# Substitutions in an antibody Fv against TOFU-6

The target is the RRM domain of the *Caenorhabditis elegans* embryonic developmental protein TOFU-6.

Target sequence: AGFHIRNIPKAWNDWNLFHVFQNFGKVSYCRVVGQSNDGQVQLGFVNMMSVADADEVRKNLNDGNLIGENFTLKVTDHKN

Starting Fv, numbered sequentially along each chain: VH: QVQLQESGPGLVKPSETLSLTCTVSGSSIINSSVHWVRQPPGKGLEGLGVILVRGSTDYNSALMSRVTISKDNSKSQVSLKMSSLTAADTAVYYCARESIDNPIDVWGQGTTVTVSS VL: DIQMTQSPSSLSASLGDRVTISCSASQGISRYLNWYQQKPDGTVKLLIYYASSLESGVPSRFSGSGSGTDYTLTISSLQPEDIATYYCQQRYDLPATFGGGTKLEIK

The predicted pose of the binder on its target:
């Protein structure tokens, strides 16, 4: 059960992304994969271990956004 | 500056329940995870468990029947309760904070708990 | 829980020496491994996270490497203030678990 993540802060690596999503369940795969076209943010993927873990992520989205104190991640379902 | 301070009784009797509090100052804990870690005399660090940002917990499997961690965001406090104490539970107990997106960056000074008749 | 095996348990080295400490996990932890320093007074601080990322304010003589199950901490030139016990910790599968520690002494 996977997500495509946009608007990842430039300073983040896989660790930061992993930490955020582990608050909702077990993470099976997590990777920051590149920069946006303008270079201001990064892109990534997160797979949760189970459908239940992924559903917990979805419950915590506000209009597709996962909002933290110093970040807002844009989260969409990722089809394999 | 974020600081963590453990508090609770230093001496407890076997079979009783240990109750420790970790108070976080200089930051809100709404977006923090907190680990409890102990260190018996002369031994290494042993993780007891973690309470995550959303309040879910994951406990050390050897201790999970005896350990409860809870979080009170309004008081900026995290508590540890451990039942059925024995002398083997004598240790220094630490709390340690992670922000939602960063590794553990702040440890408390630790509090010594002795379990003795 | 994931078991972490750390070696050596103790180590004595001279100032200026290159020191290497090893850590092995019972399963792959995908580089979600941290290194901590505990000073003799008991204070603990993070040195390295995500196997090789240096925490802010940590001297560049500290470095980390590894992948899968096997990880190392290296001190390139040992300094007097490096007297401490070093712990690895996996932060992949909760609860986080620690290695047994390596007590480092200066000859």
């Amino acid at each position: 059960a996977g997500f495509h993540i946009r608007n990842i802060p430039k300073a983040w690596n896989d660790w930061n992304l992993f930490h955020v999503f582990q608050n909702f369940g077990k993470v099976s795969y997590c990777r920051v994969v590149g920069q946006s076209n303008d270079g201001q943010v990064q892109l990534g993927f997160v797979n949760m271990m189970s459908v239940a873990d992924a559903d917990e992520v979805r419950k915590n989205l506000n209009d597709g956004n996962l909002i933290g104190e110093n970040f807002t991640l844009k989260v969409t379902d990722h089809k394999n | 500056q974020v600081q963590l301070q453990e508090s609770g009784p230093g001496l407890v009797k076997p079979s009783e329940t240990l109750s420790l509090t970790c108070t976080v100052s200089g930051s809100s804990i709404i977006n923090s995870s907190v680990h409890w870690v102990r260190q018996p005399p002369g031994k290494g660090l042993e993780g007891l468990g973690v309470i995550l940002v959303r309040g879910s917990t994951d406990y050390n499997s050897a201790l999970m029947s005896r350990v409860t961690i809870s979080k009170d965001n309004s008081k900026s406090q995290v508590s540890l309760k451990m039942s059925s104490l024995t002398a083997a539970d004598t240790a220094v107990y630490y709390c340690a904070r992670e922000s939602i997106d960063n590794p553990i960056d702040v440890w408390g000074q630790g509090t010594t708990v002795t379990v003795s008749s | 829980d994931i078991q972490m095996t750390q070696s050596p348990s103790s180590l004595s080295a001279s100032l200026g020496d290159r020191v290497t400490i090893s850590c092995s996990a019972s399963q792959g932890i995908s580089r979600y491994l941290n290194w901590y320093q505990q000073k003799p007074d008991g204070t603990v601080k993070l040195l390295i996270y995500y196997a090789s990322s240096l925490e802010s304010g940590v001297p560049s003589r500290f470095s980390g490497s590894g992948s899968g199950t096997d990880y190392t901490l290296t001190i390139s030139s040992l300094q007097p203030e490096d007297i401490a016990t070093y712990y690895c910790q996996q932060r992949y599968d909760l609860p986080a678990t620690f290695g047994g520690g390596t007590k480092l002494e200066i000859k």

All structures and binding outcomes here are computed predictions, with nothing measured experimentally.

## Trial 1

VH Arg54 touches target Phe24 and hydrogen-bonds to Asn60, while VH Asp101 contacts target Trp12 and Asn16. If we change VH arginine 54 to histidine and VH aspartate 101 to serine, does the binder hold on any differently?

Not really; predicted binding is about the same, so the starting design remains the parent, the best design so far. Histidine keeps only the Phe24 contact. Serine keeps both of aspartate's partners, probably helped by the Asn16 bond coming from its backbone.

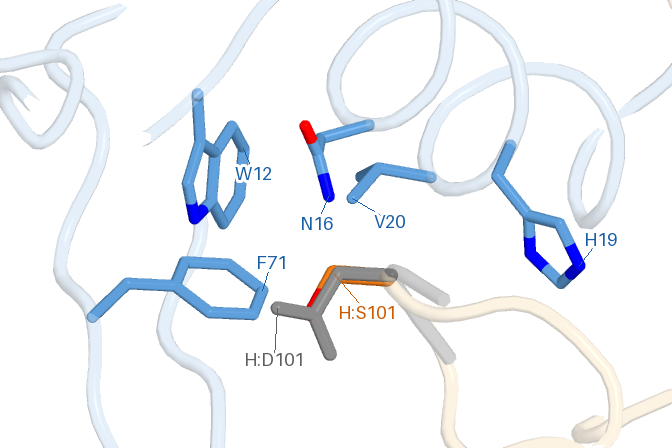
VH aspartate 101 (gray) to serine (orange), with target Trp12, Asn16 and His19 (blue). In every panel, a dashed line is a polar contact in that particular model; some don't hold up in repeat predictions, and the text doesn't count them.

## Trial 2

The VH Asn102 backbone hydrogen-bonds to target His19, and VL Tyr50 covers target Asn13, Asp14 and Trp15, bonding to Asp14. Which direction does binding move with VH asparagine 102 to serine and VL tyrosine 50 to glutamine?

Downward, in the prediction. Serine only grazes Trp15, while glutamine still touches Asp14 and Trp15. Both hydrogen bonds disappear, and either loss may matter.

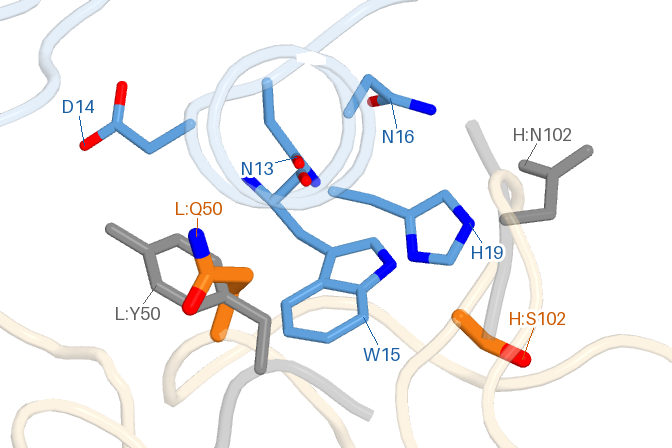
VL tyrosine 50 to glutamine and VH asparagine 102 to serine, with target Asp14, Trp15 and His19.

## Trial 3

VH Ser56 has no lasting target contact, and VH Asp101 meets target Trp12 and Asn16. Would a variant with VH serine 56 to lysine and VH aspartate 101 to serine bind better or worse than the parent?

Better; predicted binding improves, and this becomes the parent. Lysine finds no stable partner and serine keeps aspartate's, so the contacts do not explain the gain.

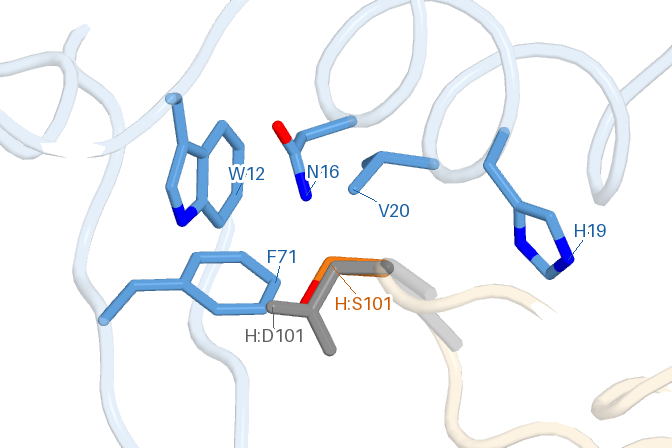
VH aspartate 101 to serine, with target Trp12 and Asn16.

## Trial 4

VH Val53 rests against target Asn23 and bonds to it through its backbone; VL Tyr32 lies against target Trp15 and Phe18. Do VH valine 53 to leucine and VL tyrosine 32 to valine gain or lose affinity?

They lose predicted affinity. Leucine touches Asn23 without the hydrogen bond. Valine reaches both target rings but probably covers them less fully.

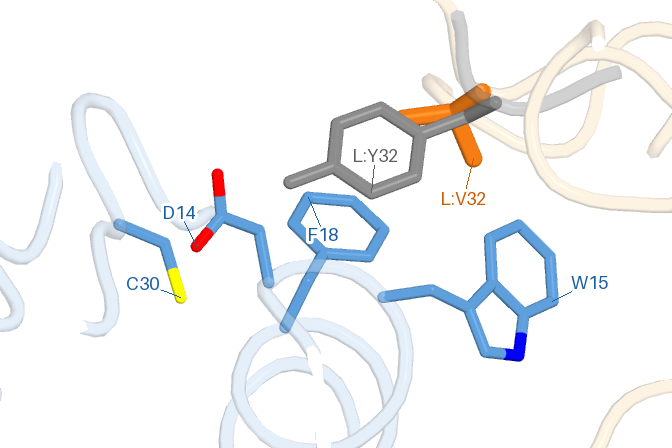
VL tyrosine 32 to valine, with target Trp15 and Phe18.

## Trial 5

VH Leu52 brushes target Gln22 and Asn23, and VL Tyr50 spans target Asn13 to Trp15. How do VH leucine 52 to phenylalanine and VL tyrosine 50 to proline affect the favorability of binding?

It is predicted to fall sharply. Phenylalanine settles against Gln22, but proline keeps only Trp15, and target His19 loses bonds to VH Asn102 and VL Arg91. Proline's rigidity or phenylalanine's bulk may shift the loops.

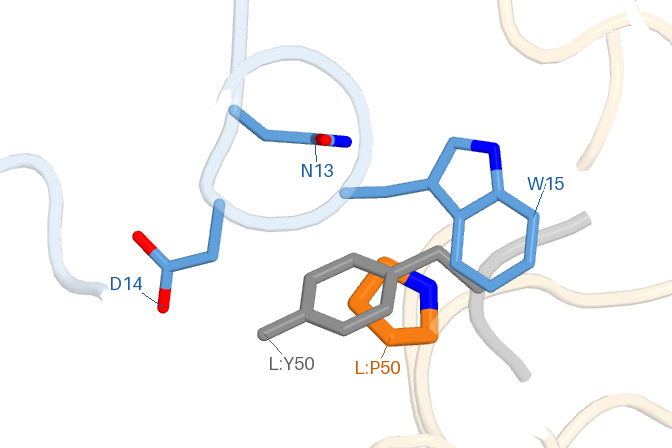
VL tyrosine 50 to proline, with target Asn13, Asp14 and Trp15.

## Trial 6

VL Tyr50 bonds to target Asp14; VL Arg91 lies against target Trp15 and His19 and bonds to His19 and Gln22. If we change VL tyrosine 50 to leucine and VL arginine 91 to methionine, does the grip change?

Yes, the modelled grip weakens. Leucine retains only Trp15, and methionine only a backbone bond to Gln22. These nonpolar side chains cannot replace the lost hydrogen bonds, a likely cost.

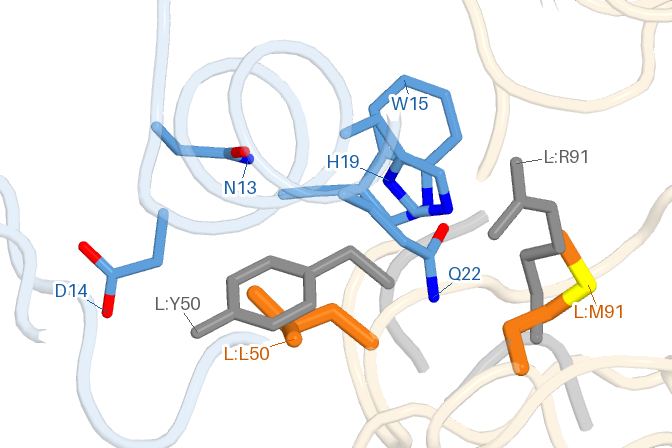
VL arginine 91 to methionine and tyrosine 50 to leucine, with target Asp14, Trp15, His19 and Gln22.

## Trial 7

VH Ser101 contacts target Trp12 and Asn16, and VL Leu94 touches target Gln22. Which way does binding move with VH serine 101 to asparagine and VL leucine 94 to tyrosine?

Predicted binding moves down. Tyrosine adds a hydrogen bond to Gln22, but asparagine leaves serine's partners for target Phe71. Bonds from VH Val53 and VH Asn102 also vanish, and the losses apparently outweigh the gains.

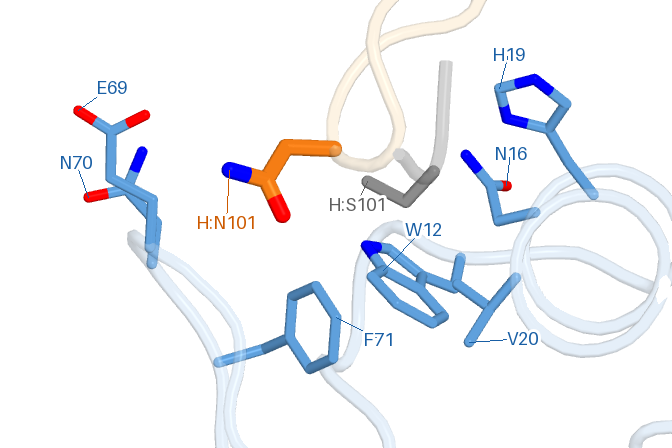
VH serine 101 to asparagine, with target Trp12, Asn16 and Phe71.

## Trial 8

VL Tyr32 covers target Trp15 and Phe18, while VL Leu94 meets target Gln22. Would VL tyrosine 32 to alanine with VL leucine 94 to valine bind better or worse?

Far worse, the prediction says. Alanine hardly reaches Trp15, and valine has no lasting contact. Shortening both side chains probably leaves gaps in the interface.

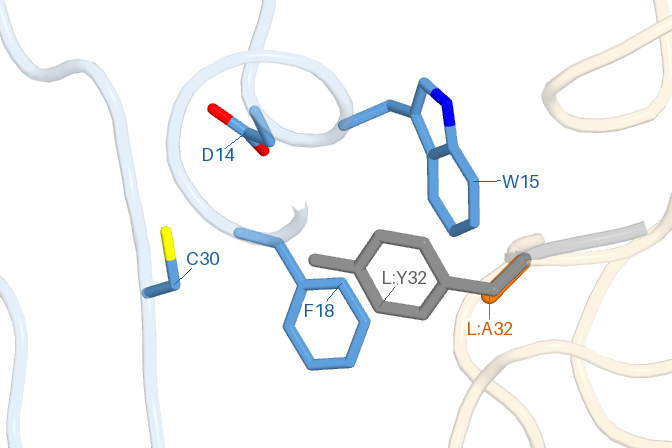
VL tyrosine 32 to alanine, with target Trp15 and Phe18.

## Trial 9

VL Tyr32 touches target Trp15 and Phe18; VL Tyr92 also touches Phe18, and its backbone bonds to target Gln22. Is affinity gained or lost with VL tyrosine 32 to phenylalanine and VL tyrosine 92 to leucine?

Computed affinity is lost. Both positions keep their partners, so local contacts offer no explanation, although VH Val53 loses its bond to target Asn23.

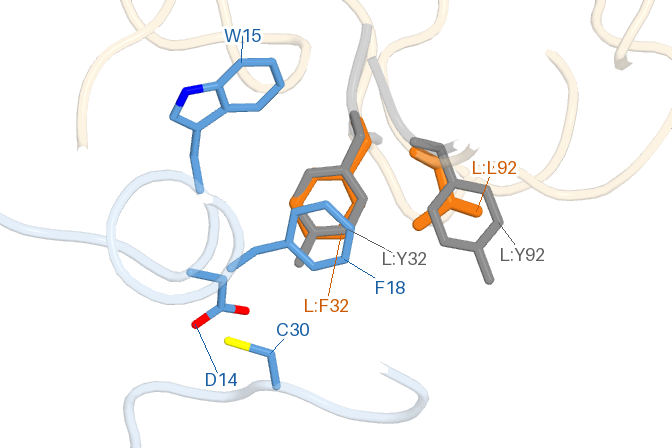
VL tyrosine 32 to phenylalanine and tyrosine 92 to leucine, with target Trp15 and Phe18.

## Trial 10

VL Arg91 bonds to target His19 and Gln22, and VL Leu94 rests on Gln22. What happens to the favorability of binding with VL arginine 91 to tyrosine and VL leucine 94 to isoleucine?

It drops steeply in the prediction. Tyrosine engages target Trp15, Phe18 and Gln22 but abandons His19, and isoleucine loses contact. VH bonds to target Asn16 also disappear, suggesting a disturbance across both chains.

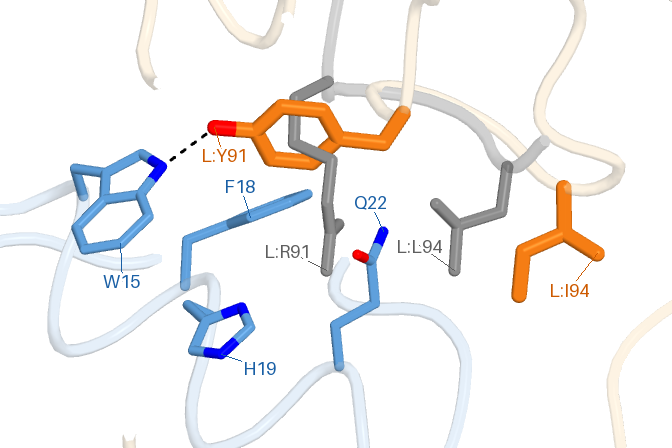
VL arginine 91 to tyrosine and leucine 94 to isoleucine, with target Trp15, Phe18, His19 and Gln22.

## Trial 11

The VH Val53 backbone bonds to target Asn23, and VL Ser53 grazes target Asn13. With VH valine 53 to proline and VL serine 53 to aspartate, does the binder hold on differently?

Yes, its predicted hold loosens. Aspartate gains a bond to Asn13, but proline touches Asn23 without one. VH bonds to target His19 and Asn16 go too, probably making this a poor trade.

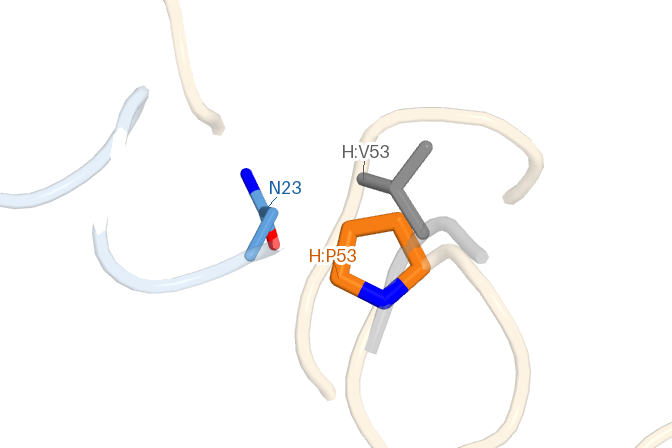
VH valine 53 to proline, with target Asn23.

## Trial 12

VH Asn102 bonds to target Asn16 and His19, while VL Tyr92 contacts target Phe18 and Gln22. Where does binding go with VH asparagine 102 to serine and VL tyrosine 92 to phenylalanine?

Downward, as modelled. Phenylalanine preserves tyrosine's contacts, whereas serine merely brushes target Trp15 and His19. The lost bonds are a plausible cause, though neither substitution is tested alone.

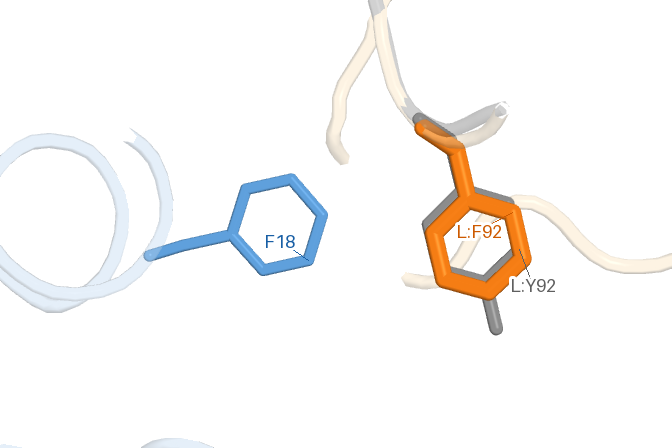
VL tyrosine 92 to phenylalanine, with target Phe18.

## Trial 13

VH Val53 bonds to target Asn23, and VH Ser99 skims target His19. If we ordered VH valine 53 to methionine with VH serine 99 to glycine, should we expect better or worse binding?

Worse; predicted binding drops. Methionine adds contact with target Phe24, and glycine's backbone bonds to His19. Yet methionine, like leucine and proline before it, loses the Asn23 bond, hinting that valine positions this backbone better.

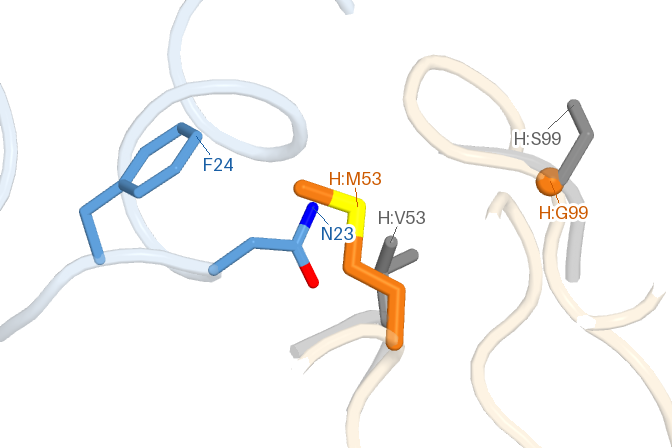
VH valine 53 to methionine and serine 99 to glycine, with target Asn23 and Phe24.

## Trial 14

Neither VH Ile104 nor VL Pro95 consistently touches the target. Do VH isoleucine 104 to asparagine and VL proline 95 to valine gain or lose affinity?

They gain predicted affinity, giving a new parent. Asparagine hydrogen-bonds to target Trp15, which isoleucine's side chain cannot do. VH Ser33 and VH Leu52 engage target Asn23, while VH Glu98 loosens from target His19. The new contacts may help, but valine, though out of contact, could contribute through loop shape.

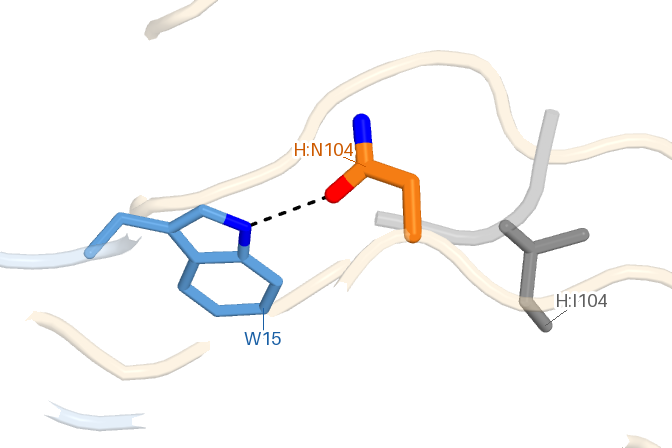
VH isoleucine 104 to asparagine, with target Trp15.

## Trial 15

VL Tyr32 sits against target Trp15 and Phe18, and VL Ser53 now has no stable contact. How does the favorability of binding respond to VL tyrosine 32 to arginine and VL serine 53 to glutamine?

It is computed to go down. Arginine reaches both rings and glutamine stays free, but VH Asn104 loses its Trp15 bond. A flexible, charged side chain may fit this aromatic patch less well.

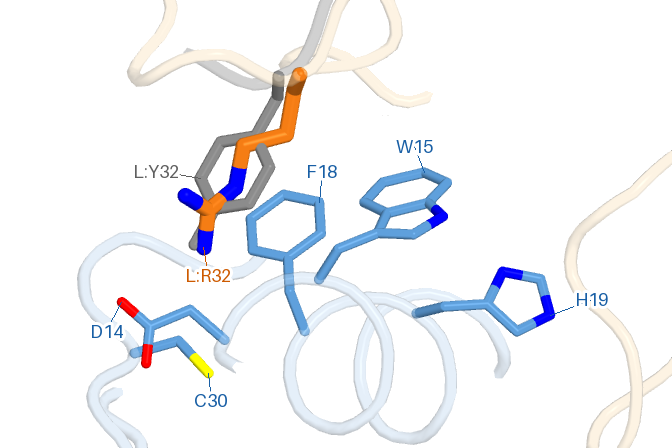
VL tyrosine 32 to arginine, with target Trp15 and Phe18.

## Trial 16

VH Ile100 nestles against target Asn23, Phe24 and Phe71, and VL Tyr32 against target Trp15 and Phe18. If we change VH isoleucine 100 to valine and VL tyrosine 32 to phenylalanine, is the hold any different?

Yes, it is predicted to be much weaker. Both keep their partners, but VH Arg54 loses its bond to target Asn60, and VL Arg91 its backbone bond to target His19. Removing a methyl and a hydroxyl may loosen the fit, though the contacts hardly explain so large a drop.

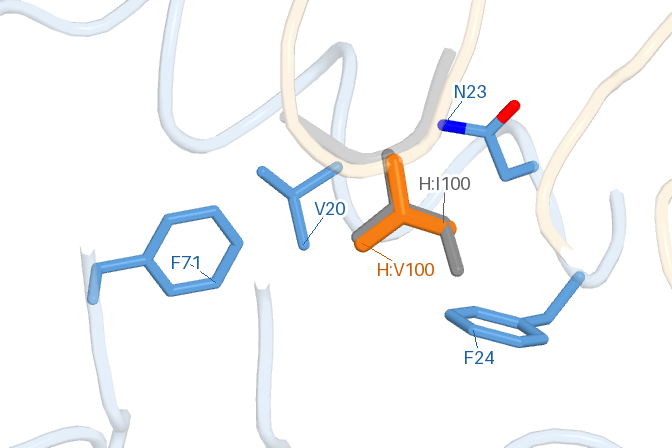
VH isoleucine 100 to valine, with target Asn23, Phe24 and Phe71.

## Trial 17

VL Tyr50 now touches target Asn13 and Trp15, and VL Asp93 grazes target Gln22 and Lys26. Which direction does binding move with VL tyrosine 50 to asparagine and VL aspartate 93 to glutamate?

Predicted binding stays about flat, and the parent is kept. Asparagine retains Trp15 and glutamate remains peripheral, although VH Asn104 loses its Trp15 bond. Tyrosine may be more replaceable here because it already lacks its bond to target Asp14.

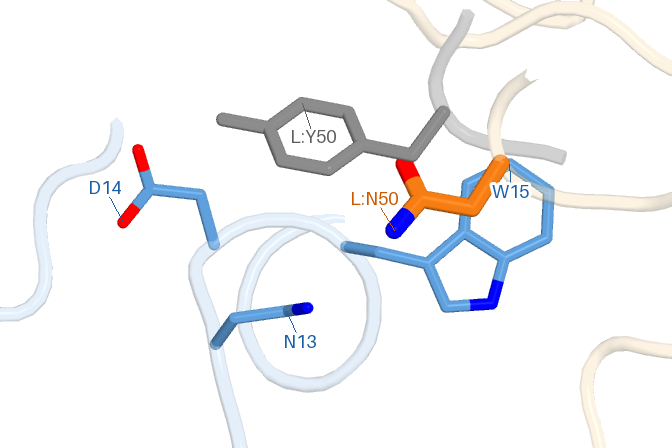
VL tyrosine 50 to asparagine, with target Asn13, Asp14 and Trp15.

## Trial 18

VH Glu98 only brushes target His19 and Asn23, and VH Asp105 has no lasting contact. Would VH glutamate 98 to asparagine with VH aspartate 105 to glutamate bind better or worse than the parent?

Better in the prediction, and both substitutions are kept. Asparagine hydrogen-bonds to Asn23, while the new glutamate stays out of contact. VH Arg54 trades target Asn60 for a salt bridge with target Glu56. A neutral amide may suit Asn23 better, but either substitution could contribute.

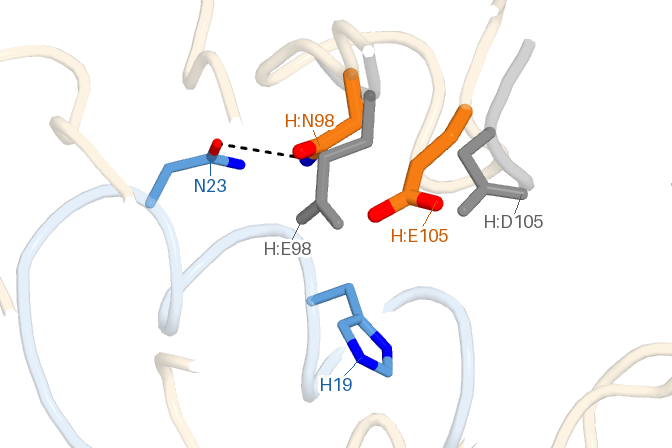
VH glutamate 98 to asparagine and aspartate 105 to glutamate, with target His19 and Asn23.

## What this target wants

The best design combines the substitutions of trials 3, 14 and 18 and is predicted to bind far better than the start.

Its sequence: VH: QVQLQESGPGLVKPSETLSLTCTVSGSSIINSSVHWVRQPPGKGLEGLGVILVRGKTDYNSALMSRVTISKDNSKSQVSLKMSSLTAADTAVYYCARNSISNPNEVWGQGTTVTVSS VL: DIQMTQSPSSLSASLGDRVTISCSASQGISRYLNWYQQKPDGTVKLLIYYASSLESGVPSRFSGSGSGTDYTLTISSLQPEDIATYYCQQRYDLVATFGGGTKLEIK

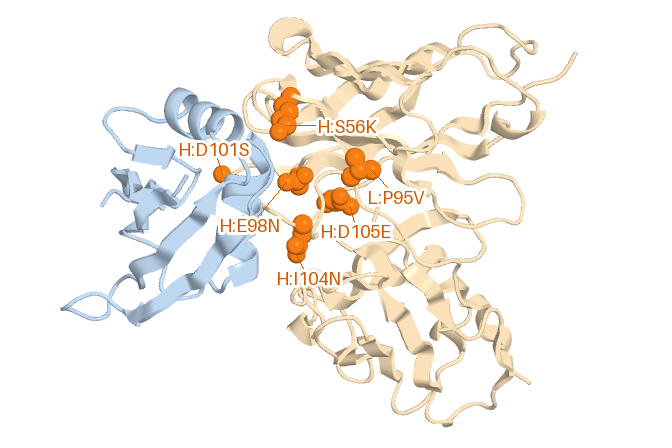
The final complex, with the target pale blue, the binder pale orange and substituted side chains as orange spheres.

The predictions favor surrounding target Trp15, Phe18 and His19 with large side chains: tyrosines at VL 32, 49, 50 and 92, and arginine at VL 91. VL Leu94 extends this surface to target Gln22. Against target Phe24 they favor branched hydrophobic residues, namely VH Leu52, Val53 and Ile100, the last also reaching target Phe71.

Small, neutral polar side chains supply hydrogen bonds, from VH Asn104 to target Trp15 and from VH Ser33 and Asn98 to target Asn23. In the final model, positive VH Arg54 and Lys56 pair with target Glu56 and Asp53, respectively.

Because substitutions come in pairs, individual preferences remain inferences. Still, the predictions discourage replacing VL Tyr32, Arg91, Tyr92 or Leu94, replacing VH Val53, or shortening VH Ile100 or Asn102. Every predicted gain instead includes a polar substitution at a position that had little or no target contact.